# Fitting a minibinder to a methionine-rich face of a UPF0033 protein

The site on this UPF0033 domain-containing protein from Sulfolobaceae poses a mixed chemical problem. Its helices present methionines, a phenylalanine and other nonpolar side chains among glutamates and lysines, so a binder has to cover a greasy surface while accommodating charges of both signs.

Target sequence: MIEEMDLTSFECPEPFMKVVAKLMKIENGELKIRYKDPKCREMLLEAMKLMNCKVLEDSQQDGIFFMHIKKESSSSEKPKKIELTGGC

Starting 93-residue minibinder: SSEIIEEGIDKITEKIKSLSDEELKDYAKEIISSPEGKEVIAALFLVVLRNKKNPKARQKAEKFLVKFDDDDDDSINYDDLLELLILIKEELQ

In silico complex, binder last:
């Protein structure tokens, strides 16, 4: 499932916080986001690395930034496991 | 990842480690009243995400992170922030 988030009306760190919170709520899926604040790009990239999420696209056009993020299911079976290696 | 972001995370980490629980109260007030406070809070998210050795602290911090998705009045509750700071300090050894 791919969800789109239009975050261009927010300033950093709001886009970063909303994206991270969203990724923590889903088990797997993809996000396509757009945002304007360049400071959020570096925070998002660091967070995606720490959460082991894949960044499939990271581009900008006319002052609008686009990022396509993929969160894959943890390899752990959730019912019995307590591994905390991140949600991606 | 930018060296600027990592420097900011390291600076905040060392700040929290150097403060007593009483001093964390003043730090939380400074963060909330500062125009740069939102950036400090975002850095705290990154500090939490980096800490993979303490599953208990990470789970608690994630609950705070999800709350930010639902609340747009731009204010961080002082009690919530202080609790987060205390949790981070305890897990940083």
């Amino acid at each position: 499932m791919i969800e789109e988030m239009d975050l261009t009306s927010f300033e950093c760190p709001e886009p970063f916080m909303k994206v991270v919170a969203k990724l923590m709520k889903i088990e797997n899926g993809e996000l396509k986001i757009r945002y304007k604040d360049p400071k959020c790009r570096e925070m998002l990239l660091e967070a995606m690395k720490l959460m082991n999420c894949k960044v499939l696209e990271d581009s900008q056009q006319d002052g609008i930034f686009f990022m396509h993020i993929k969160k894959e299911s943890s390899s752990s079976e959730k019912p019995k496991k307590i591994e905390l290696t991140g949600g991606c | 990842s930018s060296e600027i972001i990592e420097e900011g995370i390291d600076k905040i980490t060392e700040k929290i480690k150097s403060l007593s629980d009483e001093e964390l109260k003043d730090y939380a007030k400074e963060i909330i009243s500062s125009p740069e406070g939102k950036e400090v809070i975002a850095a705290l998210f990154l500090v939490v995400l980096r800490n993979k050795k303490n599953p208990k602290a990470r789970q608690k911090a994630e609950k705070f992170l999800v709350k930010f998705d639902d609340d747009d009045d731009d204010s961080i509750n002082y009690d919530d922030l202080l609790e987060l700071l205390i949790l981070i300090k305890e897990e940083l050894q």

Everything said here about binding comes from a computed assessment of a modelled interface, with neither structures nor outcomes measured. Each variant is built on the best design so far, called the reference, and compared with it. Edits and headings give binder positions.

## 1. Ala42, Arg50 and Asp70

With Ala42 to Leu, Arg50 to Phe and Asp70 to Glu, predicted affinity falls sharply. In the reference, Ala42 sits against target Pro13 and Phe16, Arg50 rests on target Leu50, and Asp70 grazes target Lys25. The variant cannot be placed reliably. Crowding at position 42 is plausible, though no edit is isolated.

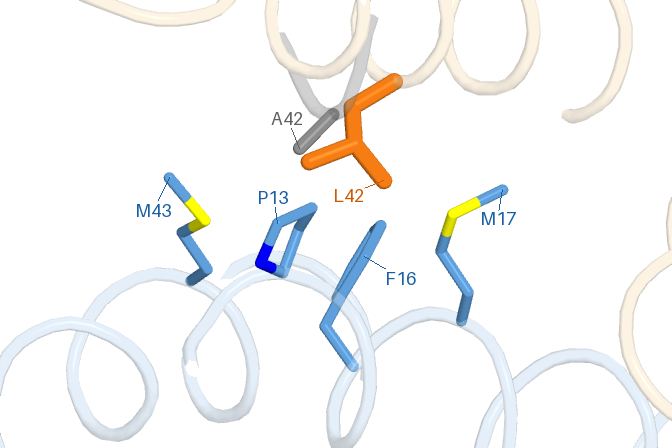
Ala42 to Leu near target Pro13, Phe16, Met17 and Met43, with the old side chain gray, the new one orange and target residues blue. These views use one predicted model apiece and draw its polar contacts as dashes; only those that persist from model to model count as bonds in the text.

## 2. Leu46, Lys52 and Pro55

Leu46 to Lys, Lys52 to Glu and Pro55 to Gly are together strongly disfavored by the calculation. No dependable pose emerges. Positions 52 and 55 contribute little contact in the reference, whereas Leu46 covers target Phe16 and Ala47, so burying a charge there is the likeliest problem.

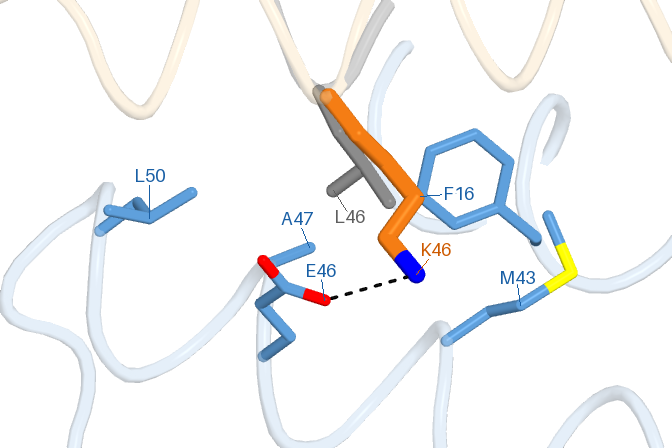
Leu46 to Lys near target Phe16, Met43, Ala47 and Leu50.

## 3. Phe68

Phe68 to Val leaves predicted affinity about level. Either side chain only brushes target Met17, suggesting that the ring adds little. The reference stays.

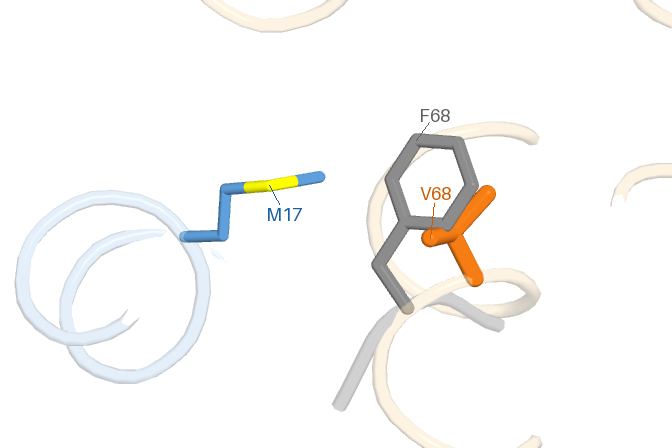
Phe68 to Val beside target Met17.

## 4. Glu39, Val66 and Phe68

Glu39 to Met, Val66 to Asp and Phe68 to Leu make no appreciable difference to the calculation. Met39 trades a salt bridge with target Lys39 for packing against target Cys12, Pro13 and Met43. Position 66 switches from packing to ion pairing with target Lys25, while Leu68 remains marginal. Gains and losses may cancel, and nothing is kept.

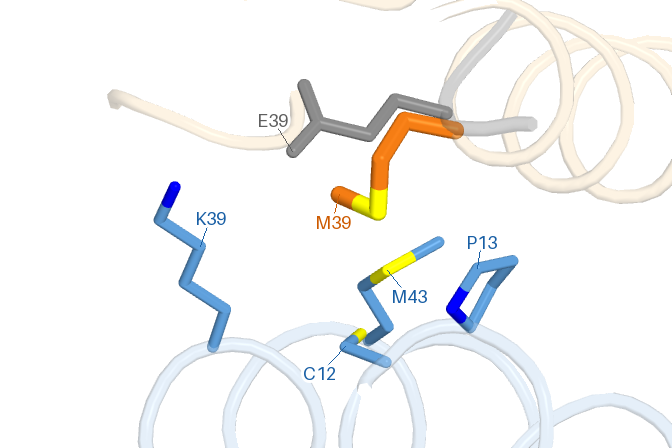
Glu39 to Met near target Cys12, Pro13, Lys39 and Met43.

## 5. Ile41

After Ile41 to Val, predicted affinity is essentially unchanged. Both residues in this helix 3 position scarcely reach target Met17, so the lost carbon probably matters little. Ile41 stays.

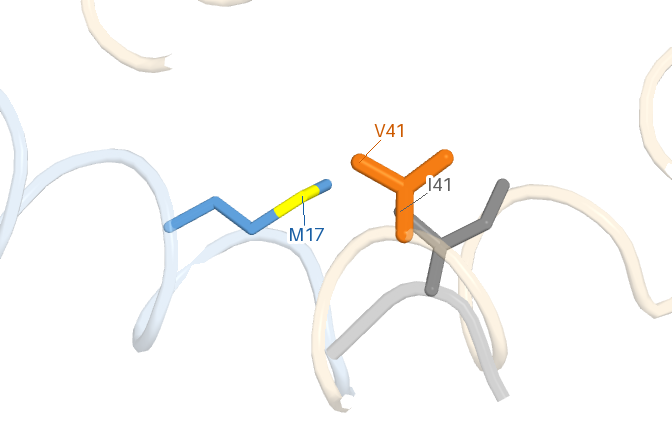
Ile41 to Val beside target Met17.

## 6. Lys52, Pro55 and Asp72

The calculation disfavors Lys52 to Glu, Pro55 to Glu and Asp72 to Glu. Loop residue 52 loses a glancing touch on target Leu50, and none of the three glutamates holds a steady contact. The contacts do not explain the drop, though added negative charge might.

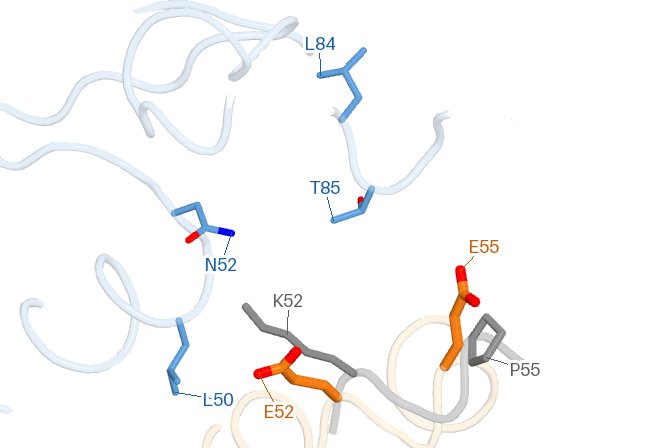
Lys52 to Glu and Pro55 to Glu, with target Leu50, Asn52, Leu84 and Thr85.

## 7. Lys38

Lys38 to Arg is neutral in the calculation. Arginine preserves the packing against target Pro13 and adds a salt bridge to target Glu14. That pair may barely repay the cost of displacing water, and the edit is not retained.

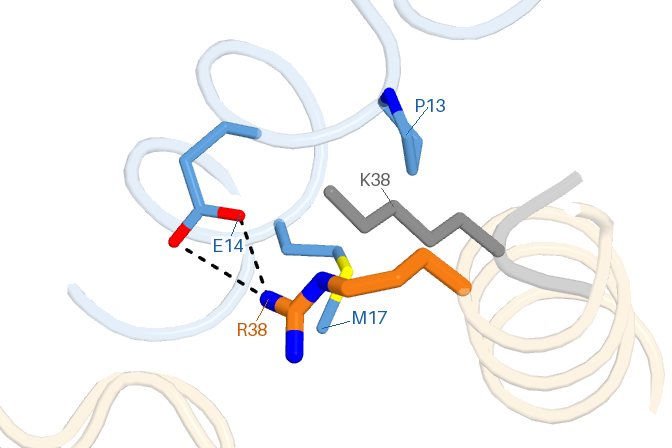
Lys38 to Arg near target Pro13, Glu14 and Met17.

## 8. Leu49 and Asp70

Predicted affinity falls steeply with Leu49 to Lys and Asp70 to Ile. The model no longer settles on a trustworthy complex. Asp70 is peripheral, but Leu49 lies against target Ala47, Leu50 and Met51, a nonpolar patch that probably suits lysine poorly.

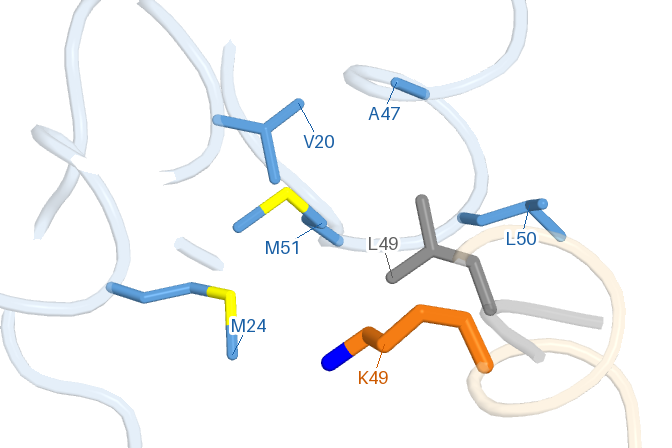
Leu49 to Lys near target Met24, Ala47, Leu50 and Met51.

## 9. Ile5, Glu39 and Ala42

With Ile5 to Leu, Glu39 to Met and Ala42 to Ser, predicted affinity rises. Leu5 in helix 1 extends its packing from target Glu42 and Met43 to Glu46. Met39 again exchanges its salt bridge for target Cys12, Pro13 and Met43, while Ser42 keeps target Phe16 but releases Pro13. Binder Arg50 also gains a salt bridge to target Glu46. Credit cannot be apportioned, especially as Met39 appeared in neutral variant 4. All three edits enter the new reference.

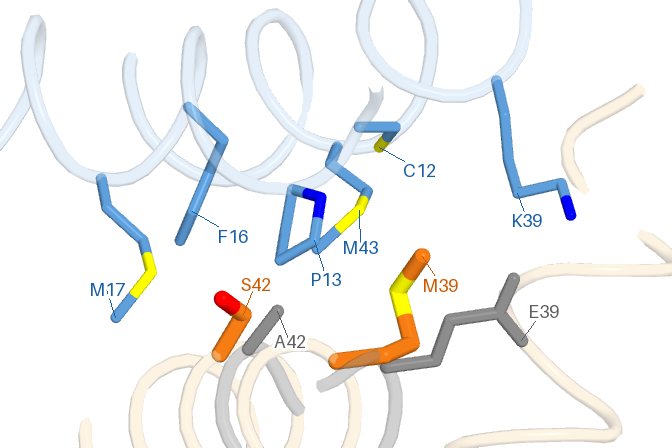
Ala42 to Ser and Glu39 to Met near target Cys12, Pro13, Phe16 and Met43.

## 10. Met39 and Arg50

Met39 to Val with Arg50 to Lys is disfavored by the calculation. Valine retains target Pro13 but misses Cys12 and Met43. Lysine still lies on target Leu50, without the bridge to Glu46. Both side chains are shorter than those they replace, and either loss could matter.

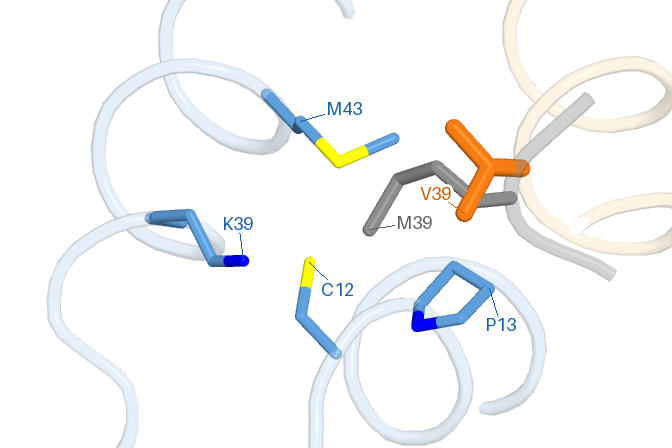
Met39 to Val near target Cys12, Pro13, Lys39 and Met43.

## 11. Glu62

Glu62 to Lys barely moves predicted affinity. This helix 4 position leans on target Met24 with either charge, presumably through the aliphatic stem. The reference is unchanged.

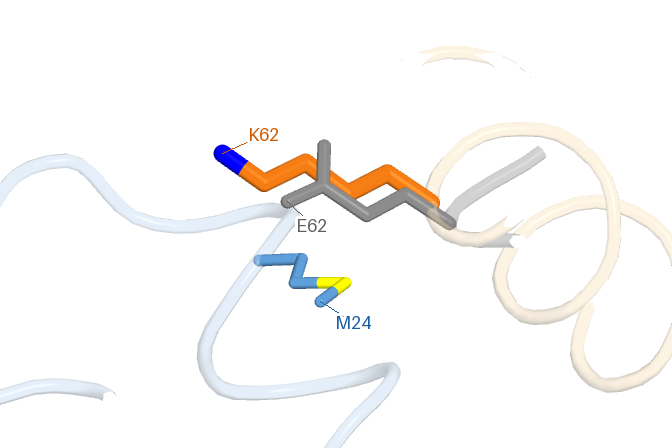
Glu62 to Lys beside target Met24.

## 12. Ser2 and Phe68

The calculation favors Ser2 to Arg with Phe68 to Val. Serine only skims target Glu42, whereas arginine forms salt bridges to both Glu42 and Glu46. Position 68 keeps its contact with target Met17. Since Val68 alone was neutral on the starting design, Arg2 is the likelier contributor. Both edits are carried forward.

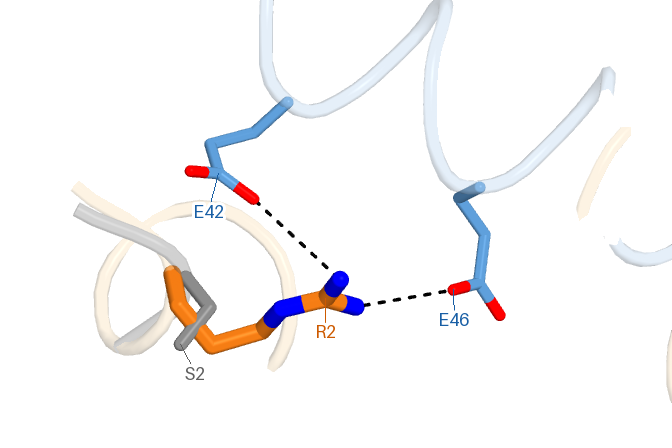
Ser2 to Arg near target Glu42 and Glu46.

## 13. Leu46 and Arg50

Predicted affinity falls with Leu46 to Phe and Arg50 to Gln. The ring adds target Met43 and Leu50 to the contacts with Phe16, Glu46 and Ala47, but glutamine gives up the salt bridge to target Glu46. Binder Leu5 and Met39 also lose contacts. The missing charge or a shift caused by the ring could outweigh the extra packing.

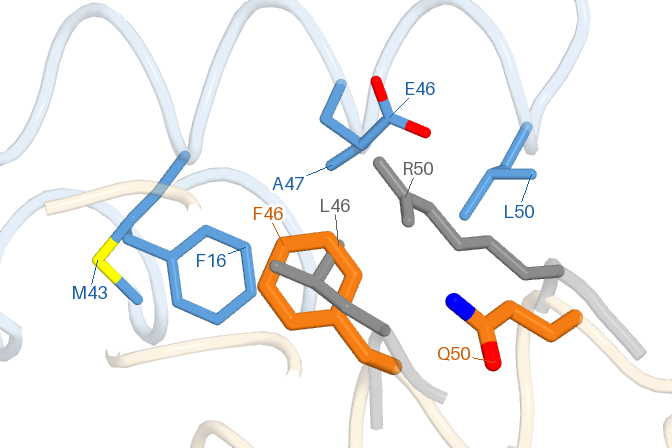
Leu46 to Phe and Arg50 to Gln near target Phe16, Glu46, Ala47 and Leu50.

## 14. Phe45, Arg50 and Glu62

Phe45 to Trp, Arg50 to Tyr and Glu62 to Asp are heavily disfavored by the calculation. There is no credible pose to inspect. Tryptophan may overfill the space against target Phe16, Val20 and Met24, tyrosine cannot ion-pair with target Glu46, and aspartate offers less reach toward target Met24.

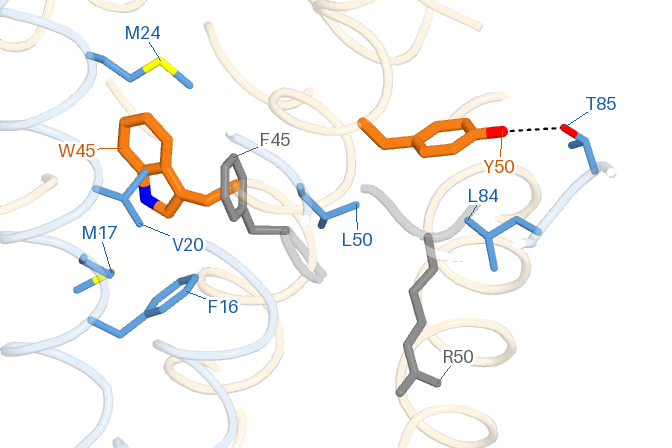
Phe45 to Trp and Arg50 to Tyr near target Phe16, Val20, Met24 and Leu50.

## 15. Leu5, Phe45 and Leu49

Leu5 to Asn, Phe45 to Val and Leu49 to Ile bring a large fall in predicted affinity. Asn5 loses its packing on target Glu42, Met43 and Glu46, and Val45 abandons target Phe16 and Met24, hardly reaching Val20. Binder Arg2 and Arg50 each lose a salt bridge. Ile49 adds target Met24 and Met51 to Leu50, apparently too little to compensate.

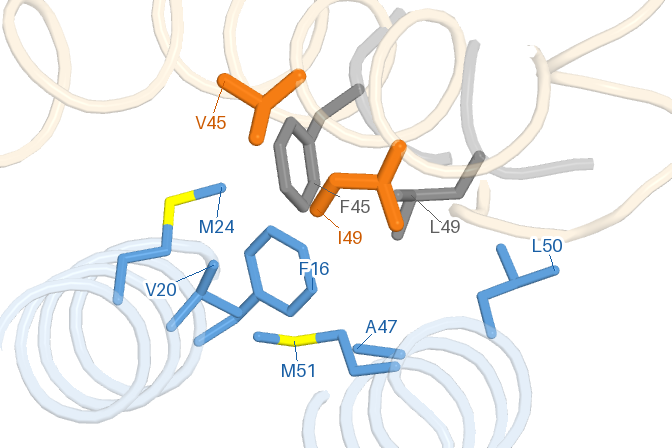
Leu49 to Ile and Phe45 to Val near target Phe16, Val20, Met24, Leu50 and Met51.

## 16. Lys38 and Glu62

Lys38 to Leu with Glu62 to Lys is favored by the calculation. Leucine keeps the packing on target Pro13 and Met17 while surrendering the salt bridge that Lys38 makes to target Glu14 in this reference. Position 62 stays on target Met24. Lys62 alone was neutral earlier, which suggests that nonpolar cover at 38 is the gain. Both edits join the reference.

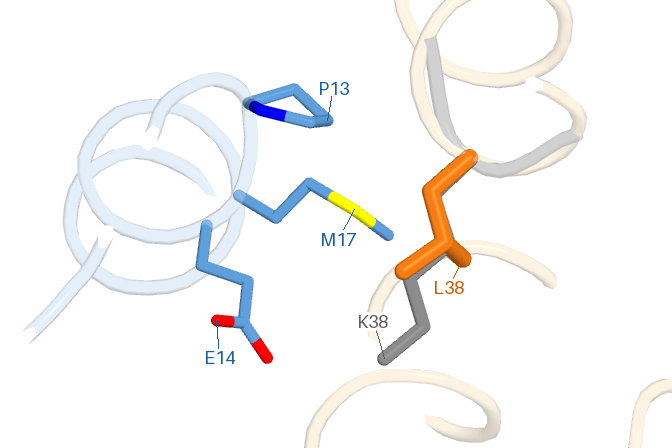
Lys38 to Leu near target Pro13, Glu14 and Met17.

## 17. Asp69

Predicted affinity rises with Asp69 to Ala. Aspartate packs against target Lys18 and Ala21 and ion-pairs with Lys18, while alanine contacts target Met17 instead. This single edit suggests that the carboxylate costs more to desolvate than its salt bridge returns. Alanine also suits a helix, and it is kept.

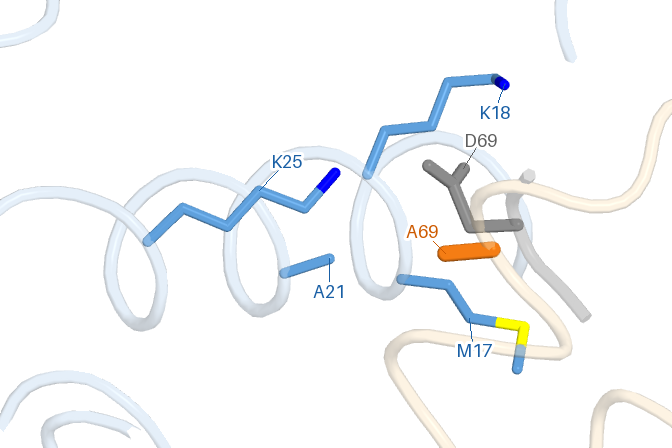
Asp69 to Ala near target Met17, Lys18, Ala21 and Lys25.

## What this target wants

Variant 17 is the best design overall, with a confidently modelled interface and predicted affinity far above the start. It carries Arg2, Leu5, Leu38, Met39, Ser42, Lys62, Val68 and Ala69.

Final sequence: SREILEEGIDKITEKIKSLSDEELKDYAKEIISSPEGLMVISALFLVVLRNKKNPKARQKAKKFLVKVADDDDDSINYDDLLELLILIKEELQ

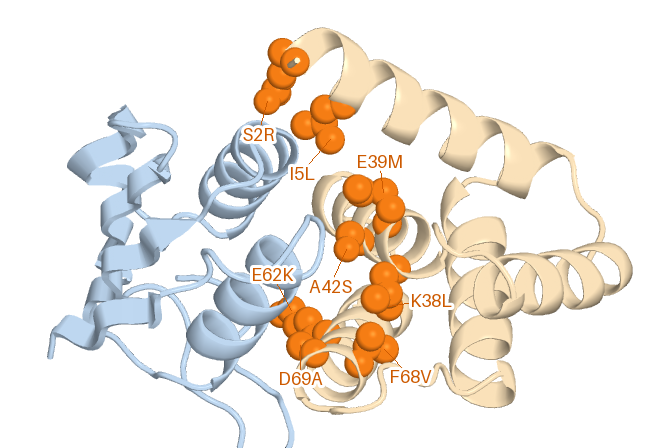
The final complex, target pale blue and binder pale orange, with side chains that differ from the start as orange spheres.

The predictions favor a closely fitted, largely nonpolar helix 3, although most positions were tested only in combination. Binder Phe45, Leu46 and Leu49 cover target Phe16, Val20, Met24, Ala47 and Leu50, with a small residue at binder position 42. Binder Leu38 and the long Met39 enclose target Pro13. On helix 4, Leu65 and a small, uncharged residue at 69 meet target Met17, while positions 62 and 68 tolerate some variation.

Charge appears most useful at target Glu42 and Glu46, where binder Arg2 pairs with both, Arg50 pairs with Glu46, and Leu5 packs alongside. Every variant that replaces Arg50 is disfavored, though always with other edits present. The predictions also argue against lysine at binder positions 46 or 49, extra bulk at 42, 45 or 46, and shorter side chains at 39 or 45. Salt bridges to target Glu14 and Lys18 appear dispensable, and the calculation prefers nonpolar contact with nearby Pro13 and Met17.